The target was glutathione S-transferase from Pseudomonadota.

Target sequence: MKLYYSPGACSLAPHIVLREAGLPHQLLKVDLRRHQLDDGADYYAVNPKGGVPAIAFDDGVVLTEGVALLQYLGDRYAPALLPAGATLERARLHEILNYLSSDYAKAYTPLFYLAEGADRAAAGRPAMAKMAYLDSLLADGRPFILGAQWSVADAYLFALTRWAVDFGIGFDAVPALKAYMARSEARAAVRAALLAEGLGLQFGQG

Starting minibinder sequence: SNFNIFQVVHMRRAYIRSVRKQGGEAAKLSDDELMKKFEKELDKLEKEFGDPEDILKAMFPGDPEAIEELRSFMESQ

Predicted complex (target, then binder):
Amino acid sequence: MKLYYSPGACSLAPHIVLREAGLPHQLLKVDLRRHQLDDGADYYAVNPKGGVPAIAFDDGVVLTEGVALLQYLGDRYAPALLPAGATLERARLHEILNYLSSDYAKAYTPLFYLAEGADRAAAGRPAMAKMAYLDSLLADGRPFILGAQWSVADAYLFALTRWAVDFGIGFDAVPALKAYMARSEARAAVRAALLAEGLGLQFGQG
Amino acid sequence: SNFNIFQVVHMRRAYIRSVRKQGGEAAKLSDDELMKKFEKELDKLEKEFGDPEDILKAMFPGDPEAIEELRSFMESQ
Repeated sequence: MKLYYSPGACSLAPHIVLREAGLPHQLLKVDLRRHQLDDGADYYAVNPKGGVPAIAFDDGVVLTEGVALLQYLGDRYAPALLPAGATLERARLHEILNYLSSDYAKAYTPLFYLAEGADRAAAGRPAMAKMAYLDSLLADGRPFILGAQWSVADAYLFALTRWAVDFGIGFDAVPALKAYMARSEARAAVRAALLAEGLGLQFGQG
Repeated sequence: SNFNIFQVVHMRRAYIRSVRKQGGEAAKLSDDELMKKFEKELDKLEKEFGDPEDILKAMFPGDPEAIEELRSFMESQ
């Protein structure tokens, strides 16, 4: 299968899941400004919406949208990475994935479009509010966002929360989320995904 | 592309600041006009140069502080 990605974008989440599940894959880097692959091919021919992630499967099917990809990869290839269907635990997965895509990822929009002279602290406040909520969920000592088991939701939470560091948001007010990011970054599959995307560690050594 | 999306965001802010600091006709442009000018300049330079360092030097002539700030950010990623 082929994962279409941009370094450090939402596409890092399905990339981590591919490595956590030990799934053979090829990485295809997308220039999101030009909508082109490295060889100059038109990315709109792969995904008419122009975004990442996208996965092209060996049978020619292309699936898009990170939340859909995370659930499909889990259900199809790695059922240990998400709760069984038709359970409250699966509904809790849907709840957090929707929060991550609709609220948390969107909260970073002001930082992506920050003009010169704009108040950087004000632009970061929406993301900080979402980080505070996520910190409150992790404060009971759970190792992962759904509880004791790492799931596809942790791949997405990790990928998005790296953006806070990329935009210079501090973690002093979110100590449980900070510890969570350090634990997530220490995982072998996460480190391999970061290295393959040309990204360094943000929370330090394992 | 020679730069990821976070690097492009930081470069765009530095570009607008650098243009306004150096003055001239371009410094009078609005933020929207300067963002468009940045996009065109980056596209041009990426076709001309393959190395990120050469692109930074060409985009920020006479602004070594901007180059160092961006280099430091890229190294921290």

All structures and substitution effects were computational predictions, not measurements.

## Candidate 1: V9A and R13Y

In the binder's first helix, Val9 packed against target Phe112, while Arg13 touched target Leu114 and lay near the like-charged Arg120. The double variant was predicted to bind better and became the parent, the best design so far. Ala9 contacted target Phe112 and Phe167, and Tyr13 retained Leu114. A closer fit or relief of charge repulsion may have helped, but the substitutions were not tested separately.

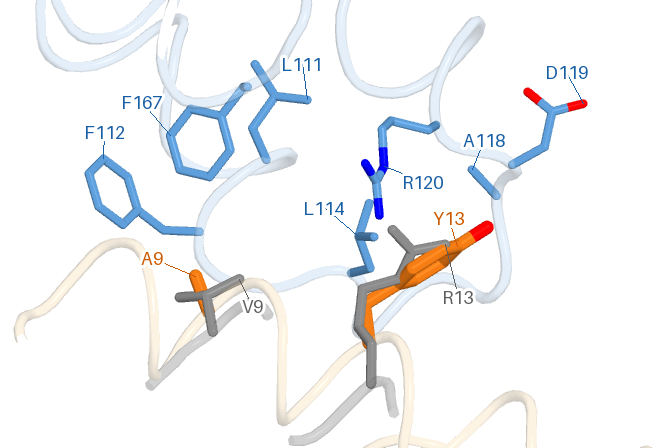
V9A and R13Y near target Phe112, Leu114, Arg120 and Phe167, with old side chains gray, new ones orange and target residues blue. Dashes in these pictures mark polar contacts in a single prediction; the text counts only contacts that most of the models share.

## Candidate 2: L42Y and D43E

In the binder's second helix, Leu42 packed against target Arg33, and Asp43 formed salt bridges with target Arg33 and Arg34. The substitutions left the predicted interaction about the same, and the parent was kept. Tyr42 and Glu43 reproduced these contacts, suggesting some latitude in size when packing and charge were preserved.

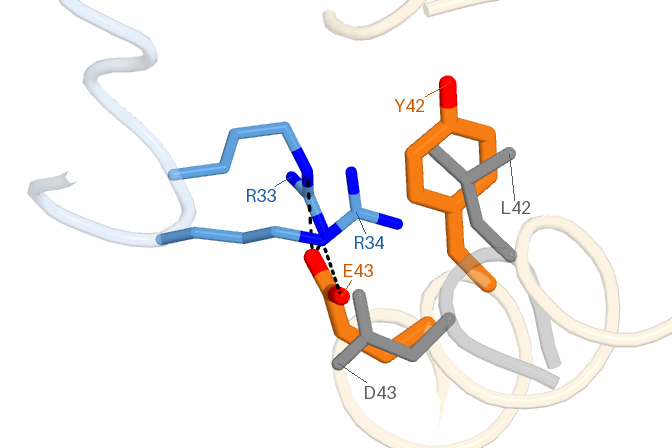
L42Y and D43E beside target Arg33 and Arg34.

## Candidate 3: D43L and E46Q

Binder Asp43 and Glu46, both in the second helix, each paired with target Arg33 and Arg34. Modelling suggested that this variant greatly hindered recognition, and it was dropped. Leu43 merely packed against the arginines, and Gln46 hydrogen-bonded to Arg33. Neutral side chains were probably poor partners for this positively charged loop.

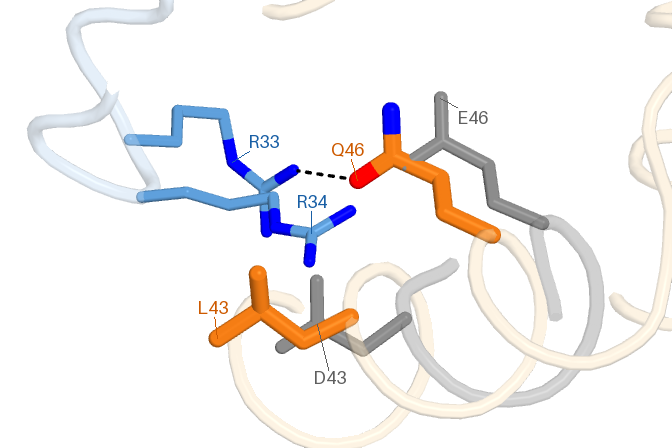
D43L and E46Q beside target Arg33 and Arg34.

## Candidate 4: H10E

His10, in the binder's first helix, rested against target Phe167. Predicted affinity was lower than the parent's, so histidine stayed. Glu10 formed a salt bridge with target Arg120 but gave up Phe167, and binder Gln77 lost a backbone hydrogen bond to target Gly200. In this parent, the new charge pair apparently did not offset the losses.

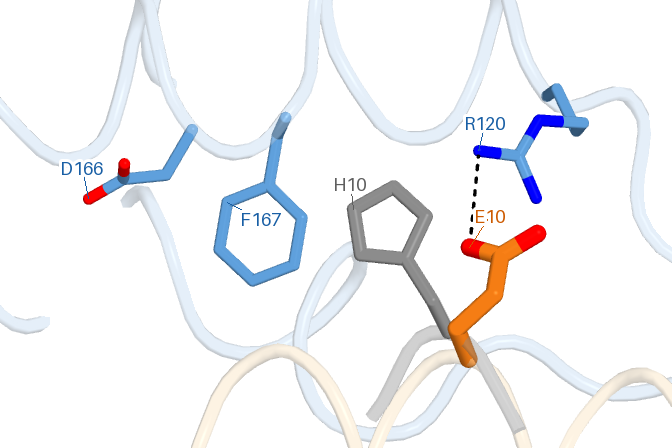
H10E near target Arg120 and Phe167.

## Candidate 5: H10A

Alanine replaced the same binder histidine that contacted target Phe167. This variant was predicted to bind worse and was set aside. Ala10 only grazed target Arg120, and the bond to target Gly200 was again absent. A methyl group was probably too short to replace the ring's packing.

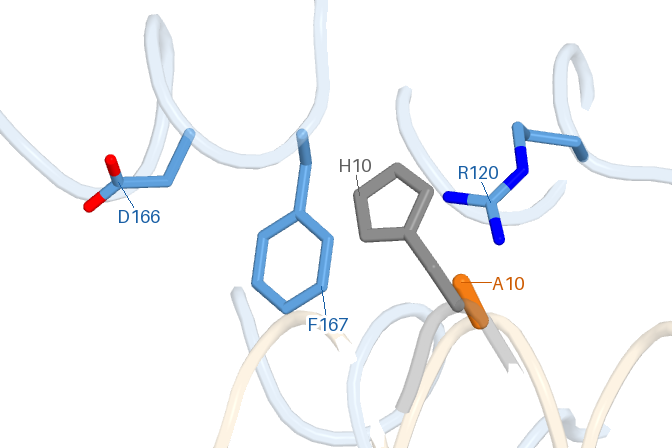
H10A near target Arg120 and Phe167.

## Candidate 6: A9S and D31Q

Binder Ala9 packed against target Phe112 and Phe167. Binder Asp31, in the second helix, touched target Ala115 and hydrogen-bonded to the Glu116 backbone. Together, the substitutions sharply weakened the predicted interaction and were not retained.

Ser9 hydrogen-bonded to the backbone of target Leu111 and Phe112 but lost Phe167, while Gln31 kept the aspartate's contacts. Binder Asp43 also lost its salt bridge to target Arg33. A hydroxyl may have been unsuited to the aromatic patch, although neither change was isolated.

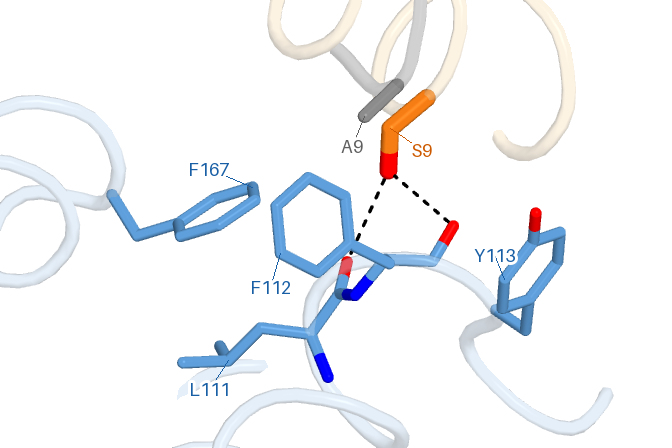
A9S near target Leu111, Phe112 and Phe167.

## Candidate 7: I16V and I55V

Neither Ile16, in the binder's first helix, nor Ile55, in its third, made steady contact with the target. Modelling suggested enhanced recognition, and this candidate became the parent.

Val16 packed against target Leu114 and Ala118, whereas Val55 made no steady contact. Binder Tyr13 gained packing on target Ala118 and hydrogen bonds to the backbone of Pro110 and Ala115. The smaller valine at position 16 may have let the helix settle against this target loop, though I55V could also have contributed.

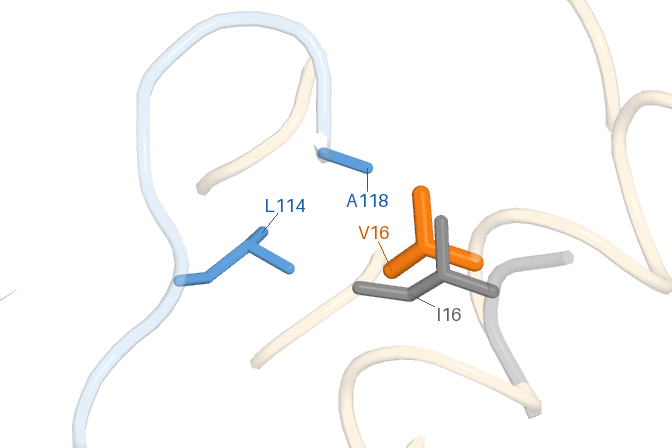
I16V beside target Leu114 and Ala118.

## Candidate 8: A9R

Binder Ala9 sat against the rings of target Phe112 and Phe167. Predicted affinity was far lower with arginine, and the parent was kept. No reliable binding pose emerged, so new contacts could not be assigned. A long, charged side chain probably could not fit a nonpolar site that suited alanine.

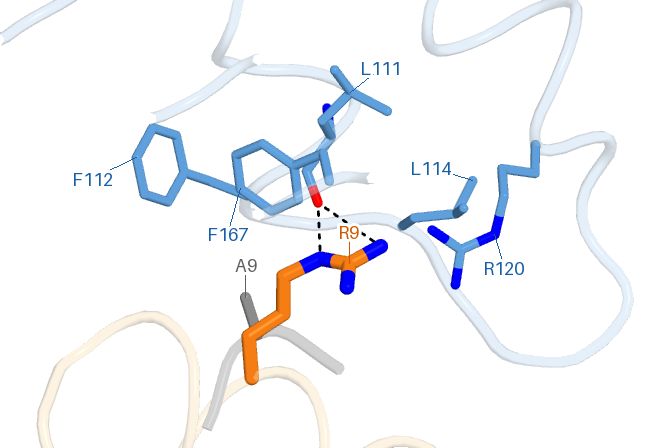
A9R near target Phe112 and Phe167.

## Candidate 9: Y13D and D43F

Binder Tyr13 hydrogen-bonded to the backbone of target Pro110 and Ala115 and packed against Leu111, Leu114, Ala118 and Arg120. Binder Asp43 paired with target Arg33 and Arg34. The variant was predicted to bind far worse and was discarded. Its placement on the target was uncertain. Removing the aromatic ring, the negative charge at position 43, or both could have been responsible.

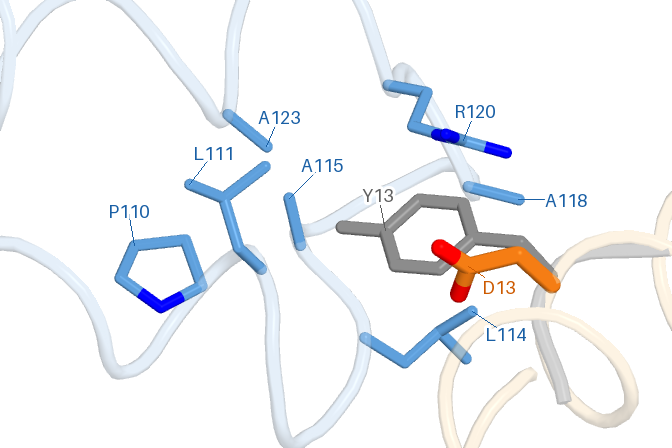
Y13D laid onto the parent's pose, near target Pro110, Leu114, Ala115 and Arg120.

## Candidate 10: H10E

H10E was revisited in the parent carrying Val16 and Val55, where binder His10 packed against target Arg120 and Phe167 and hydrogen-bonded to Arg120. Here the substitution strengthened the predicted interaction and was carried forward.

Glu10 packed against target Arg120 and formed a salt bridge with it, while binder Gln77 gained a hydrogen bond to the target Asp166 backbone. The valines may have positioned the helix to benefit from the charge pair. However, that bridge had also formed in candidate 4, so it could not alone explain the reversal.

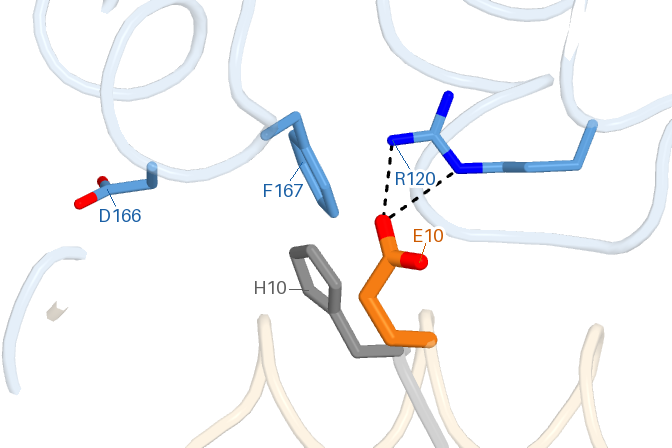
H10E near target Arg120, Asp166 and Phe167.

## Candidate 11: Y13W and L42W

Binder Tyr13 engaged the target segment from Pro110 to Arg120 through packing and hydrogen bonds, and binder Leu42 lay against target Arg33. Modelling indicated severely impaired recognition, so the parent stood.

Trp13 still touched target Leu114 and Arg120 but lost Ala118 and both backbone hydrogen bonds. Trp42 retained target Arg33, while neighboring binder Asp43 lost its salt bridge to target Arg34. The missing tyrosine hydroxyl or the bulk of either tryptophan may have disrupted the fit.

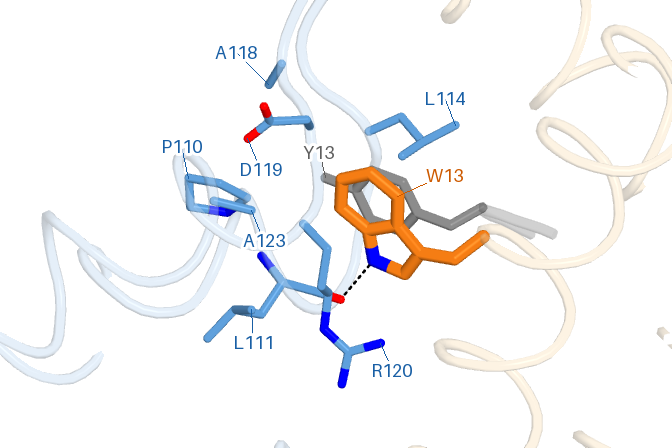
Y13W near target Pro110, Leu114, Ala118 and Arg120.

## Candidate 12: S1Q

Ser1, at the binder's N-terminus, only brushed target Asp31, Arg33 and Arg34. Predicted affinity was similar to the parent's, and serine was kept. Gln1 made only glancing contact with target Lys29, consistent with a peripheral position.

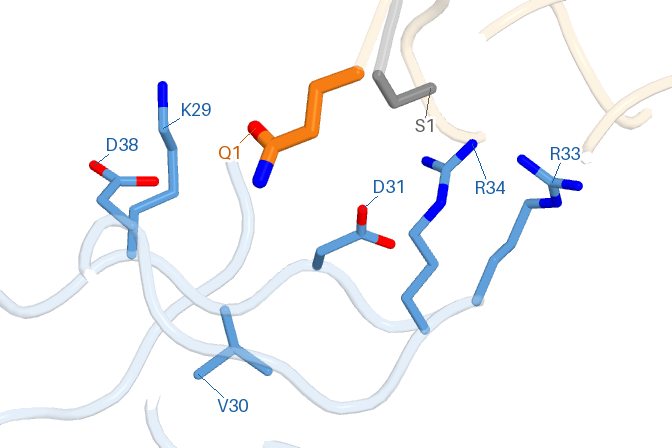
S1Q near target Lys29, Asp31, Arg33 and Arg34.

## Candidate 13: M35V and L45A

In the binder's second helix, Met35 packed against target Leu114, and Leu45 had no steady target contact. The variant was predicted to bind about equally well and was not adopted. Val35 preserved the Leu114 contact, and Ala45 stayed off the interface. A smaller hydrophobic residue apparently sufficed at position 35.

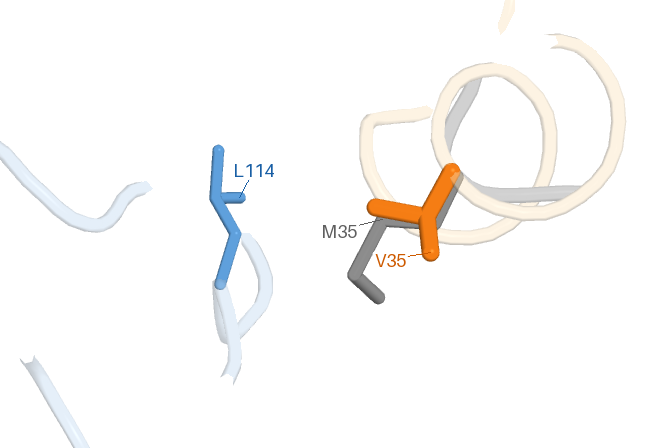
M35V beside target Leu114.

## Candidate 14: E75A

Glu75, in the binder's fourth helix, made no persistent contact with the target. The substitution left the predicted interaction essentially unchanged, and the parent was retained. Ala75 likewise made none, which probably explained the tolerance.

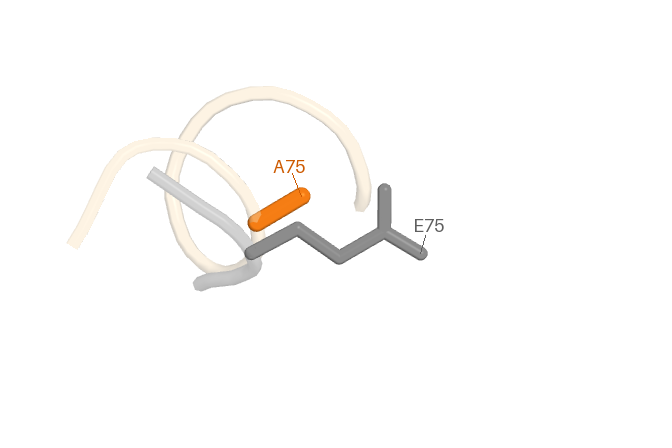
E75A, with no target residue close enough to be drawn.

## Candidate 15: D43Q

Binder Asp43 formed a salt bridge with target Arg34 in this parent. Modelling suggested that glutamine strongly hindered recognition, and it was not kept. Gln43 scarcely reached target Arg33 and Arg34, and binder Tyr13 and Val16 both lost target Ala118. Because the similarly sized glutamate had been tolerated in candidate 2, loss of charge was the likely cause.

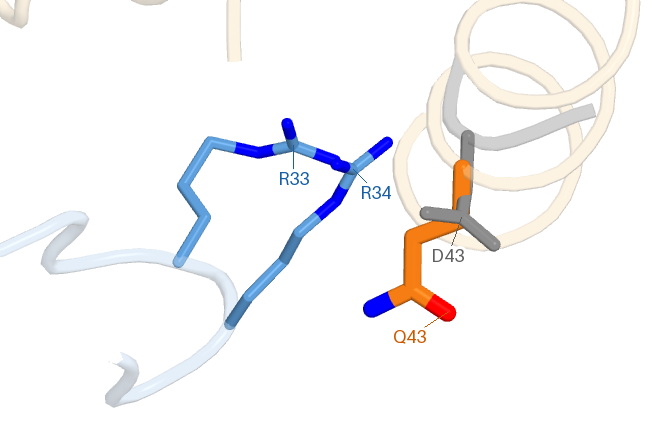
D43Q beside target Arg33 and Arg34.

## Candidate 16: M35H

Binder Met35 provided nonpolar packing against target Leu114. Predicted affinity was far lower with histidine, leaving the parent in place. His35 made only marginal contact with target Tyr113 and Leu114, and binder Tyr13 lost its hydrogen bonds to target Pro110 and Ala115, bonding to the Ala118 backbone instead. Unlike methionine or valine, the polar ring probably fitted poorly against leucine.

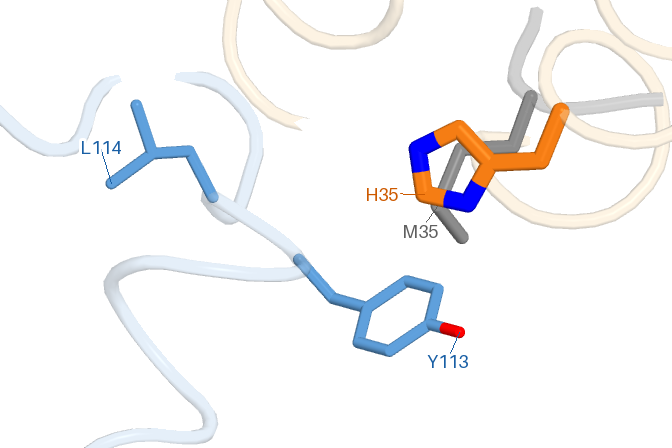
M35H beside target Tyr113 and Leu114.

## Best design and target preferences

Candidate 10 was the best design, carrying V9A, H10E, R13Y, I16V and I55V. Its interface was modelled with confidence, and it was predicted to bind far better than the starting design.

Final sequence: SNFNIFQVAEMRYAYVRSVRKQGGEAAKLSDDELMKKFEKELDKLEKEFGDPEDVLKAMFPGDPEAIEELRSFMESQ

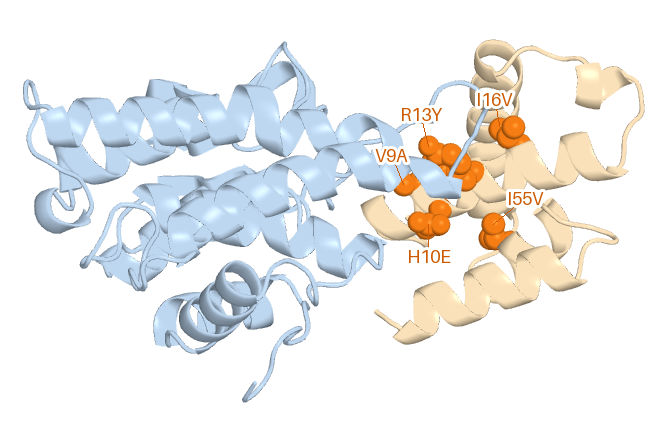
The final complex, with the target pale blue, the binder pale orange and side chains that differ from the start as orange spheres.

The predictions favored a closely fitted first helix, with small, nonpolar Ala9 against target Phe112 and Phe167. Binder Ile5 and Phe6, never varied, also packed on this aromatic patch. Around target Leu114, the preferred binder residues were Tyr13, which combined packing with hydrogen bonds to the target backbone, compact Val16, and hydrophobic methionine or valine at position 35.

The predictions also favored acidic residues facing the target's arginines. Binder Glu39, Asp43 and Glu46 engaged target Arg33 and Arg34, with the clearest evidence for negative charge at position 43. Binder Glu10 opposite target Arg120 helped only after I16V and I55V were in place.

The changes to avoid, by these predictions, were a neutral residue at binder position 43, arginine at 9 and histidine at 35. Serine at 9, aspartate or tryptophan at 13 and tryptophan at 42 were also suspect, though tested only alongside other changes. The substitutions tried at positions 1, 45 and 75 made little difference.